# Designing a minibinder against bacterial dihydrofolate reductase

Target, bacterial dihydrofolate reductase: MLVSIIVAASENNVIGINNMLPWRLSTDLKYFKSTTLGKPIVMGRKTFESLGKPLPGRPNIVITRQADYQPEGVYVVGSIKEGIEKAKTFEGEELFITGGSQIFEQAWPLIERIYLTRVYAVVPGDAFFPQIDGSEFELVSDERHEADEKNEHPFSFQVWERIKY

Starting binder: QDEEEELAEEFEEAIEQLEEALEEIESGEFDKKEIKRVLQPPNSFIFQFAMEDDDDFGDELRELYDRVVDLWDELRKELIKLIKQ

In silico complex, binder last:
Amino acid sequence: MLVSIIVAASENNVIGINNMLPWRLSTDLKYFKSTTLGKPIVMGRKTFESLGKPLPGRPNIVITRQADYQPEGVYVVGSIKEGIEKAKTFEGEELFITGGSQIFEQAWPLIERIYLTRVYAVVPGDAFFPQIDGSEFELVSDERHEADEKNEHPFSFQVWERIKY
Amino acid sequence: QDEEEELAEEFEEAIEQLEEALEEIESGEFDKKEIKRVLQPPNSFIFQFAMEDDDDFGDELRELYDRVVDLWDELRKELIKLIKQ
């Protein structure tokens, strides 16, 4: 099963500010839906709590060390590796790590593909996505979109794949 | 039918909560410690509703959803201004 990240990040690699998204990008929400539907999503507890409920139509796997944490409708695991192993019990070829910052950093060695919505703006923030190293990942797809009434900034849907030497 | 009425009531409640938060900001009464509390319900709503099939919505629910999103966008912008102060 392919281990992927899906994330939206600004030009200065911001993914959030005070648990808010720094932007409105309605087209990105639809992209997230269509890309992850029917496939396992793996996230940290704080990311799940910002959602409030599991996202419908896919397995929701939440990483936490809190022993009594068992929200309805999710699978709770103690580590990223346990999260990936739980994801592999479902049918399919791909799982998605959806954040936050610490989860992305801890999972980084295991990541094979990154679905990056690159938001063409410099914004303030307190949560960040790691800088992608071009010797480690290569850009294989870049679909540019313009800003409009429901998308505050121009952005691209990019796909990066880990380089195999 | 009853499910649509329950959803409409949830959207109307979200609208009221968002309007209250915006009024608190305008009056200078908003406590920055409340950012997570005021944003978690509308964040959840927007993500959940974006996952639904648009064909399931009647015009009334769609208008209420759009209202929630517009108020959320306004609140988000105002909170970013407060953080930058």
């Amino acid at each position: 099963m392919l281990v992927s990240i899906i994330v939206a990040a600004s030009e200065n690699n911001v993914i959030g500010i005070n648990n808010m998204l720094p932007w409105r990008l309605s087209t990105d929400l639809k992209y997230f839906k269509s890309t992850t539907l029917g496939k396992p999503i793996v996230m940290g507890r704080k990311t799940f709590e910002s959602l409030g409920k599991p996202l419908p139509g896919r397995p929701n796997i939440v990483i936490t060390r809190q022993a009594d944490y068992q929200p309805e409708g999710v699978y709770v695991v103690g580590s990223i590796k346990e999260g990936i192993e739980k994801a592999k019990t479902f049918e399919g070829e791909e799982l998605f790590i959806t954040g936050g910052s610490q989860i992305f950093e801890q999972a980084w060695p295991l990541i094979e593909r990154i679905y990056l919505t690159r938001v063409y703006a410099v914004v303030p923030g307190d949560a960040f996505f790691p800088q992608i190293d071009g010797s480690e990942f290569e850009l294989v797809s870049d679909e540019r979109h313009e800003a409009d009434e429901k998308n505050e900034h121009p952005f691209s849907f990019q796909v990066w794949e880990r380089i195999k030497y | 039918q009853d499910e649509e009425e329950e959803l409409a009531e949830e959207f109307e409640e979200a609208i009221e909560q968002l309007e209250e938060a915006l009024e608190e900001i305008e009056s200078g009464e908003f406590d920055k410690k409340e950012i997570k509390r005021v944003l978690q319900p509308p964040n959840s709503f927007i993500f959940q509703f974006a996952m639904e099939d648009d064909d399931d919505f009647g015009d009334e629910l769609r208008e209420l959803y759009d209202r929630v999103v517009d108020l959320w966008d306004e609140l988000r912008k105002e909170l970013i201004k407060l953080i930058k102060q």

Nothing here comes from the lab: every structure and every effect is a computed prediction.

1. Problem: What do p.Ala21Gly in helix 1 and p.Met51Gln in helix 2 do to the starting binder? Solution: Predicted affinity is higher, and the pair becomes the baseline. Binder position 21 has no lasting target contact either way. Met51 rests against target Phe32, Lys33 and Pro56. Gln51 trades Phe32 for Leu55 and hydrogen-bonds to Arg58 and, through its own backbone, to Lys33. A polar tip plausibly suits these basic neighbors, but neither replacement is tested alone.

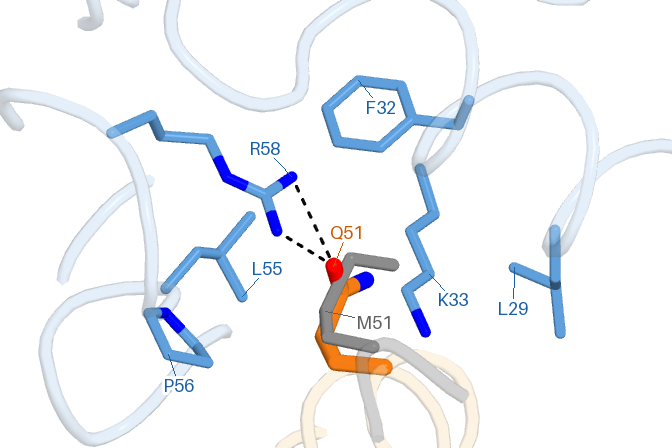
p.Met51Gln near target Phe32, Lys33, Pro56 and Arg58, with the old side chain gray, the new one orange and target residues blue. These views use one predicted model apiece and draw its polar contacts as dashes; the text goes by what most predictions agree on, which may be fewer bonds.

2. Problem: How does p.Arg76Leu in helix 3 fare? Solution: It is predicted to impair binding severely, so the baseline stays. Binder Arg76 lies against target Trp23, hydrogen-bonds to the Pro22 backbone and forms a salt bridge with Glu152. Leucine can supply neither polar interaction, which may be why the model finds no reliable way to place the binder.

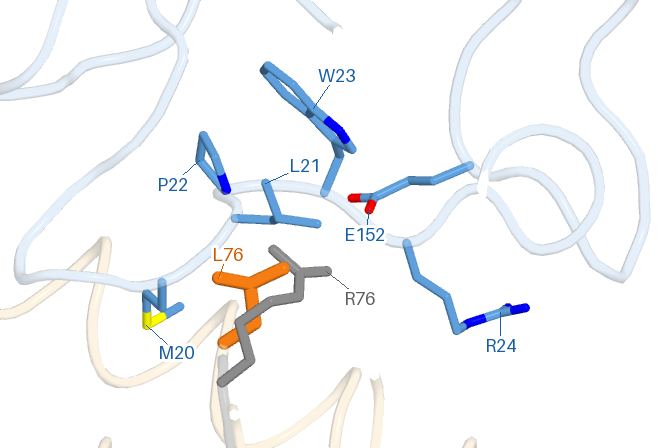
p.Arg76Leu beside target Pro22, Trp23 and Glu152.

3. Problem: What happens with p.Gln40Glu and p.Ala50Ser in helix 2? Solution: Predicted affinity is about the same, and neither is kept. Binder Gln40 hydrogen-bonds to the backbone of target Glu49, whereas Glu40 finds no regular partner. At binder position 50, serine touches target Leu29 just as alanine does. The lost hydrogen bond appears dispensable.

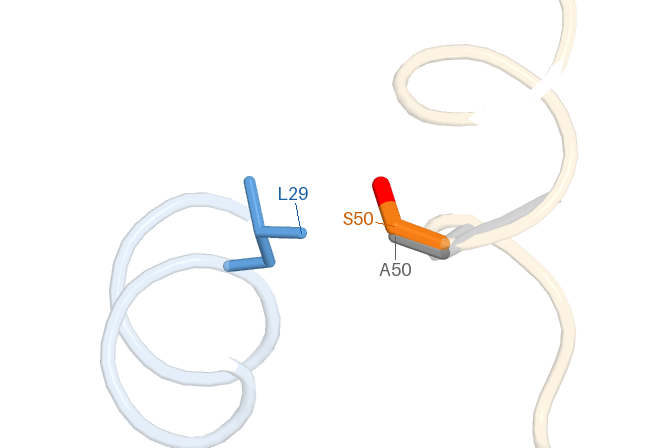
p.Ala50Ser next to target Leu29.

4. Problem: What is the effect of p.Phe47Ser in helix 2 with p.Arg76Val? Solution: The variant is far less likely to bind, by the model, and is dropped. Binder Phe47 nestles among target Leu21, Leu29 and Leu51, a greasy patch that small, polar serine is ill suited to cover. Valine also lacks Arg76's reach and charge. No trustworthy complex emerges, and the blame cannot be divided.

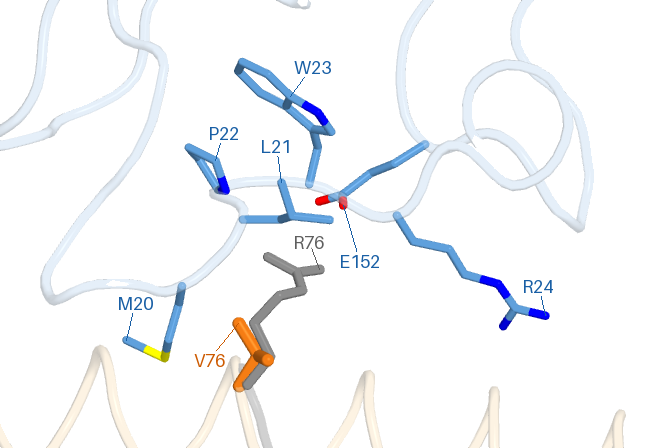
p.Arg76Val near target Pro22, Trp23 and Glu152, with the variant laid onto the earlier design's pose.

5. Problem: And if p.Phe47Ser is paired with p.Arg76Ile? Solution: This version underperforms badly in silico, leaving the baseline in place. Isoleucine is larger than valine but still cannot pair with target Glu152, and the binding position is again uncertain. Since replacing binder Arg76 alone can do as much harm, the cost of losing Phe47 remains unknown.

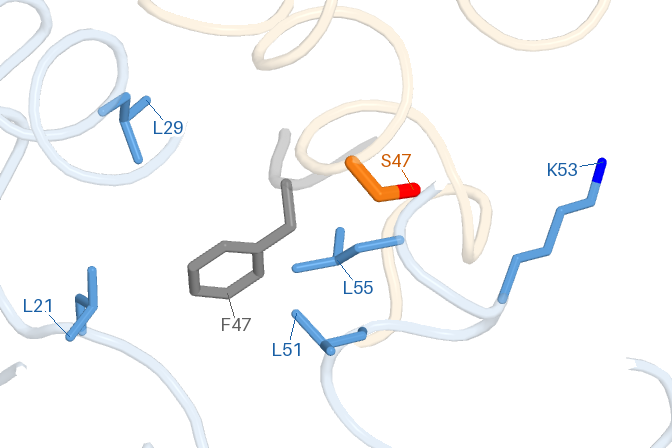
p.Phe47Ser among target Leu21, Leu29 and Leu51.

6. Problem: How do p.Leu39Pro in helix 2 and p.Asp66Glu in helix 3 affect the design? Solution: The model sees no real change, and the baseline stands. Binder Pro39 gives up leucine's contact with target Met20, while Glu66 preserves aspartate's salt bridge to target Lys150. Binder Gln40 and Gln48 lose hydrogen bonds as Asn43 and Ser44 gain them to the backbone of target Ser50 and Leu51, perhaps evening things out.

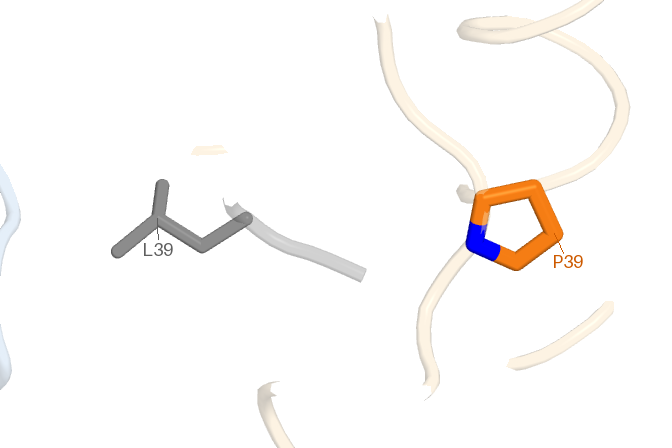
p.Leu39Pro, with the old binder laid onto the new pose and no target residue close enough to draw.

7. Problem: What does p.Gln48Asn in helix 2 do? Solution: Predicted affinity is lower, so glutamine stays. Binder Gln48 leans on target Lys53 and hydrogen-bonds to the backbone of Leu51 and Lys53. Asn48 only grazes the target loop from Lys53 to Pro56. It carries the same amide on a chain one carbon shorter, so reach is the likely issue.

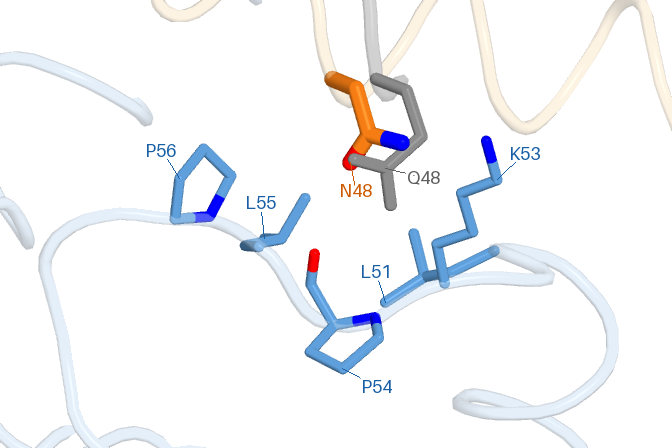
p.Gln48Asn alongside target Leu51, Lys53, Pro54, Leu55 and Pro56.

8. Problem: What comes of p.Ala50Val with p.Gln51Arg? Solution: The pair performs on a par with the baseline in silico and is not adopted. Binder Val50 extends alanine's contact with target Leu29 to Lys30 and Lys33, and its backbone hydrogen-bonds to Lys33. Binder Arg51 loses all of glutamine's contacts and merely brushes target Lys30, possibly repelled by Lys33 and Arg58. Gains and losses may cancel, though contacts also shift elsewhere along helix 2.

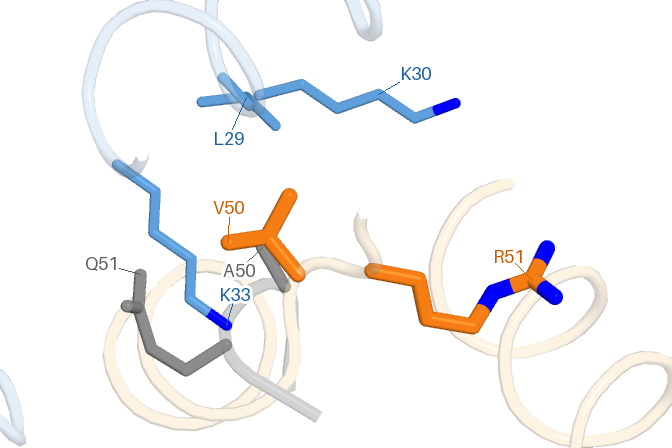
p.Gln51Arg and p.Ala50Val near target Leu29, Lys30 and Lys33, with the old binder laid onto the new pose.

9. Problem: How does the binder respond to p.Asp53Gln, in the loop after helix 2, and p.Lys77Ser in helix 3? Solution: It is much less likely to bind, by the model, and both are discarded. Binder Asp53 sits against target Lys30, Lys77 hardly reaches target Glu152, and the variant cannot be placed with confidence. Each replacement removes a charge near an opposite one, which could matter, but such light contacts do not account for so large a drop.

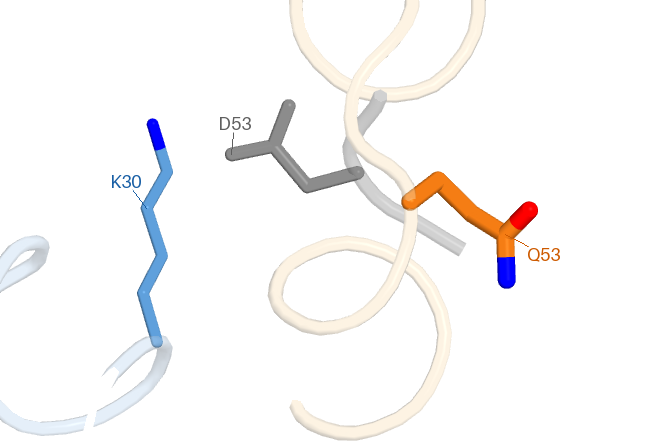
p.Asp53Gln beside target Lys30.

10. Problem: What about p.Arg76Glu with p.Ile83Val, both in helix 3? Solution: Predicted affinity is far lower, with no dependable binding position, and the baseline holds. Binder Glu76 would put a negative charge where arginine pairs with target Glu152. Valine offers less surface than Ile83, which covers target Ile17 and Asn18. The charge reversal is the stronger suspect given trial 2, but it is not isolated.

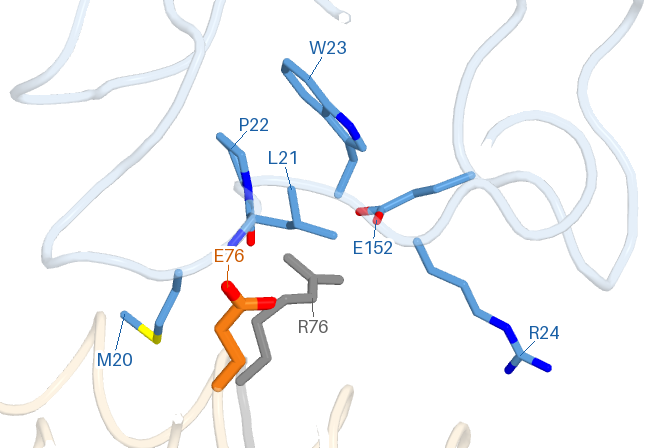
p.Arg76Glu near target Pro22, Trp23 and Glu152, with the variant laid onto the earlier design's pose.

11. Problem: What follows from p.Asn43Gln in helix 2? Solution: It outperforms the baseline in silico and is carried forward. Binder Asn43 hydrogen-bonds to the backbone of target Asn19. Gln43 keeps that bond, adds another to the Leu21 backbone and lies along Met20 and Leu21. The extra carbon seems to let the amide engage more of this loop. Nearby, binder Ile35 picks up target Met20, and Phe47 exchanges target Leu21 for Phe32.

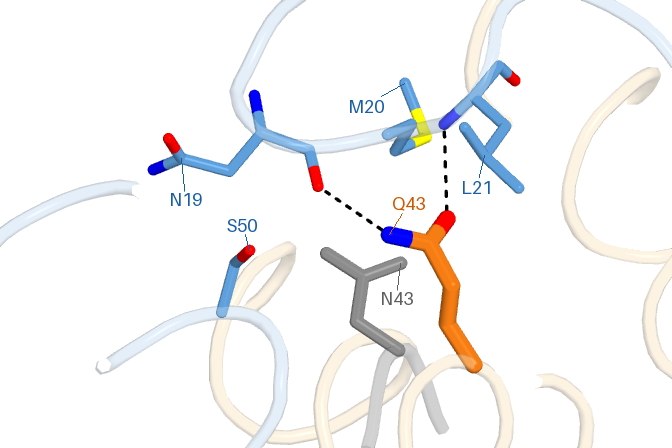
p.Asn43Gln against target Asn19, Met20 and Leu21.

12. Problem: How does p.Arg76Gln compare with the baseline? Solution: It is predicted to impair binding greatly, and arginine is retained. Binder Gln76 touches target Met20 and hydrogen-bonds to the Leu21 backbone, but arginine's contacts with Pro22, Trp23 and Glu152 are gone. Binder Trp72 also slips off target Arg24. Hydrogen bonding alone looks insufficient: every substitute tried here lacks both arginine's length and its positive charge.

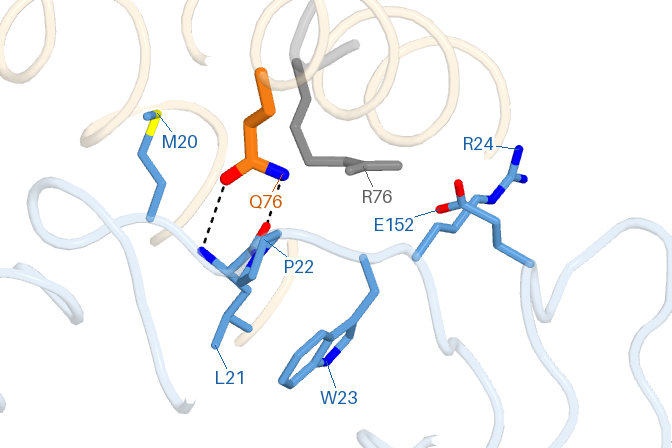
p.Arg76Gln near target Met20, Leu21, Pro22, Trp23 and Glu152.

13. Problem: What do p.Ser44Thr in helix 2 and p.Glu52Asn in the following loop change? Solution: Predicted affinity holds roughly level, so the baseline is unchanged. Binder Thr44 keeps serine's hydrogen bond to the backbone of target Ser50 and adds contact with Leu51. Binder Asn52 loses the bond that Glu52's backbone makes to target Lys33 and only skims Lys33 and Pro56. These modest changes may offset each other.

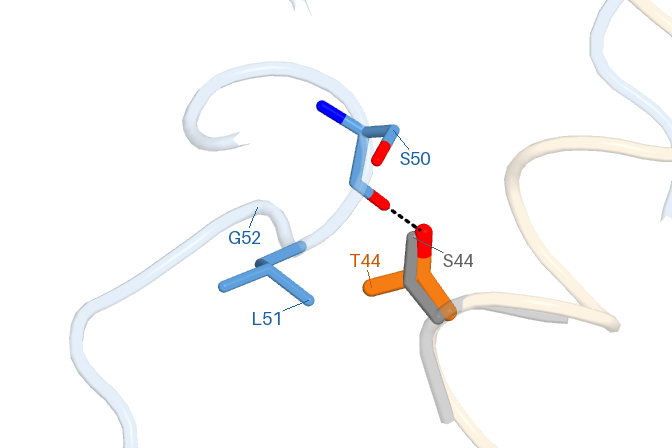
p.Ser44Thr beside target Ser50, Leu51 and Gly52.

14. Problem: Where do p.Glu52Gln and p.Lys77Ala leave the design? Solution: It underperforms by a wide margin in silico, and neither is kept. Binder Gln52 retains its backbone hydrogen bond to target Lys33, and Ala77 loses only a faint touch on target Glu152, so local contacts explain little. Elsewhere, binder Asp70 loses its salt bridge to target Arg24, while Ile35 and Gln43 lose some packing. Trial 9 also removes Lys77, hinting that it matters, without proving it.

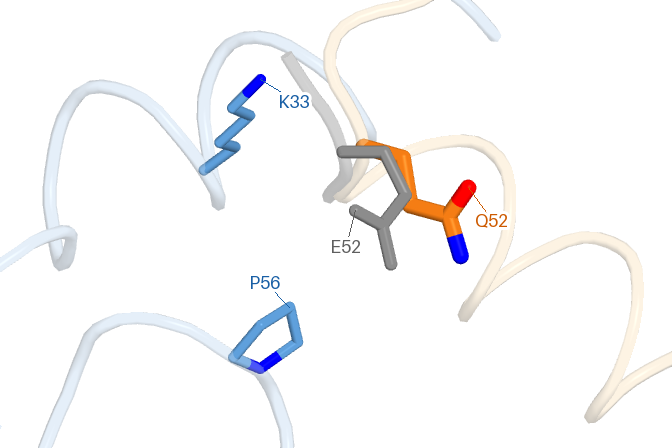
p.Glu52Gln near target Lys33 and Pro56.

15. Problem: What results from combining p.Gln40Leu and p.Ala50Val? Solution: The pair is predicted to improve binding and becomes the baseline. Binder Gln40 touches target Ser50, whereas Leu40 settles on Asn19 and Met20, plausibly favoring methionine's nonpolar side chain. Binder Val50 keeps target Leu29 and adds Lys30. Binder Glu52 gains a salt bridge to target Lys53 and Ile80 meets Pro22, although Asp66 lets go of Lys150. Added hydrophobic coverage is a reasonable explanation, but neither replacement can take sole credit.

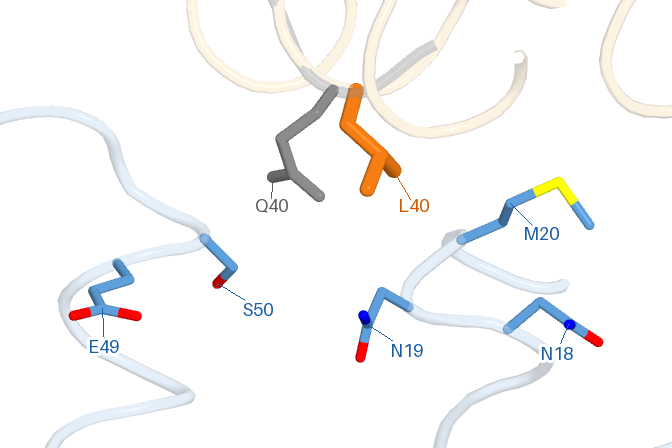
p.Gln40Leu near target Asn19, Met20 and Ser50.

16. Problem: How do p.Val69Ala and p.Lys84Leu in helix 3 fare? Solution: Predicted affinity is much lower, and the baseline stays. Binder Val69 presses against target Arg24, which Ala69 scarcely reaches, while Leu84 preserves lysine's contact with target Pro124. Binder Asp73 loses its salt bridge to Arg24, and Leu40 and Ile80 come away from target Met20 and Pro22. Weaker support around Arg24 is a likely cause, though the two replacements are not separated.

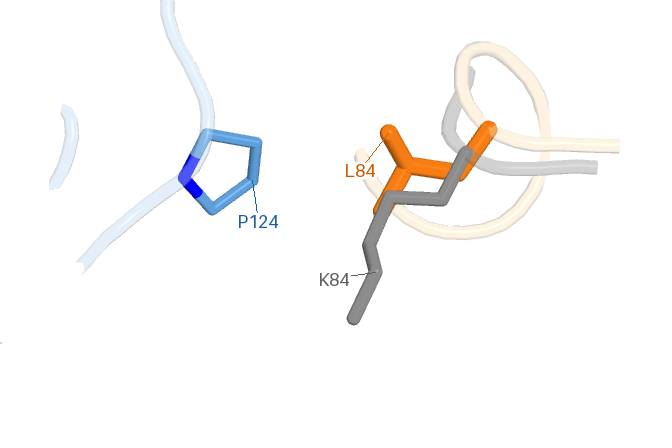
p.Lys84Leu next to target Pro124.

The best design is the baseline from trial 15, carrying p.Ala21Gly, p.Gln40Leu, p.Asn43Gln, p.Ala50Val and p.Met51Gln. Its predicted affinity is far higher than the starting binder's, and its interface is modelled with confidence.

Final binder: QDEEEELAEEFEEAIEQLEEGLEEIESGEFDKKEIKRVLLPPQSFIFQFVQEDDDDFGDELRELYDRVVDLWDELRKELIKLIKQ

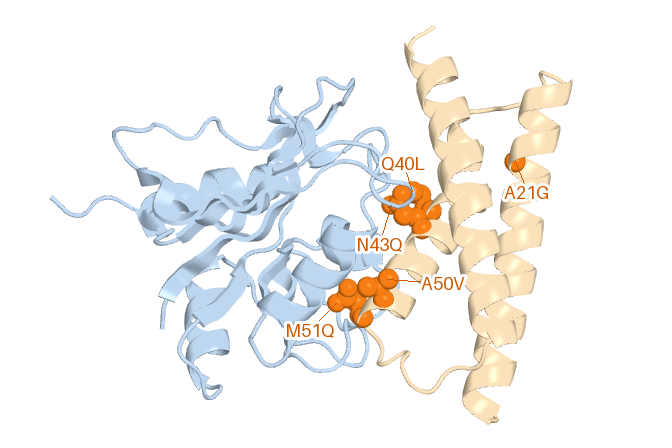
The final complex, with the target pale blue, the binder pale orange and side chains that differ from the start as orange spheres.

What does this target want from a binder? The predictions most clearly favor arginine at binder position 76, long and positive enough to span target Pro22, Trp23 and Glu152. They also favor glutamine over asparagine at binder positions 43 and 48, where the longer amide reaches the backbone of target Asn19 and Leu21, and of Leu51 and Lys53, respectively.

The remaining preferences rest on paired replacements and modelled contacts. The best design covers target Met20 with nonpolar residues, including Leu40, sets aromatic Phe47 against target Leu29, Phe32, Leu51 and Leu55, and places Val50 on Leu29. Its polar Gln51 meets target Lys33 and Arg58. Around target Arg24, binder Val69 and Trp72 provide packing while Asp70 and Asp73 provide negative charge.

Above all, the predictions argue against neutral or acidic residues at binder position 76 and a shorter amide at 43 or 48. More tentatively, they discourage shrinking Phe47 or Val69 and removing the charge from Asp53 or Lys77.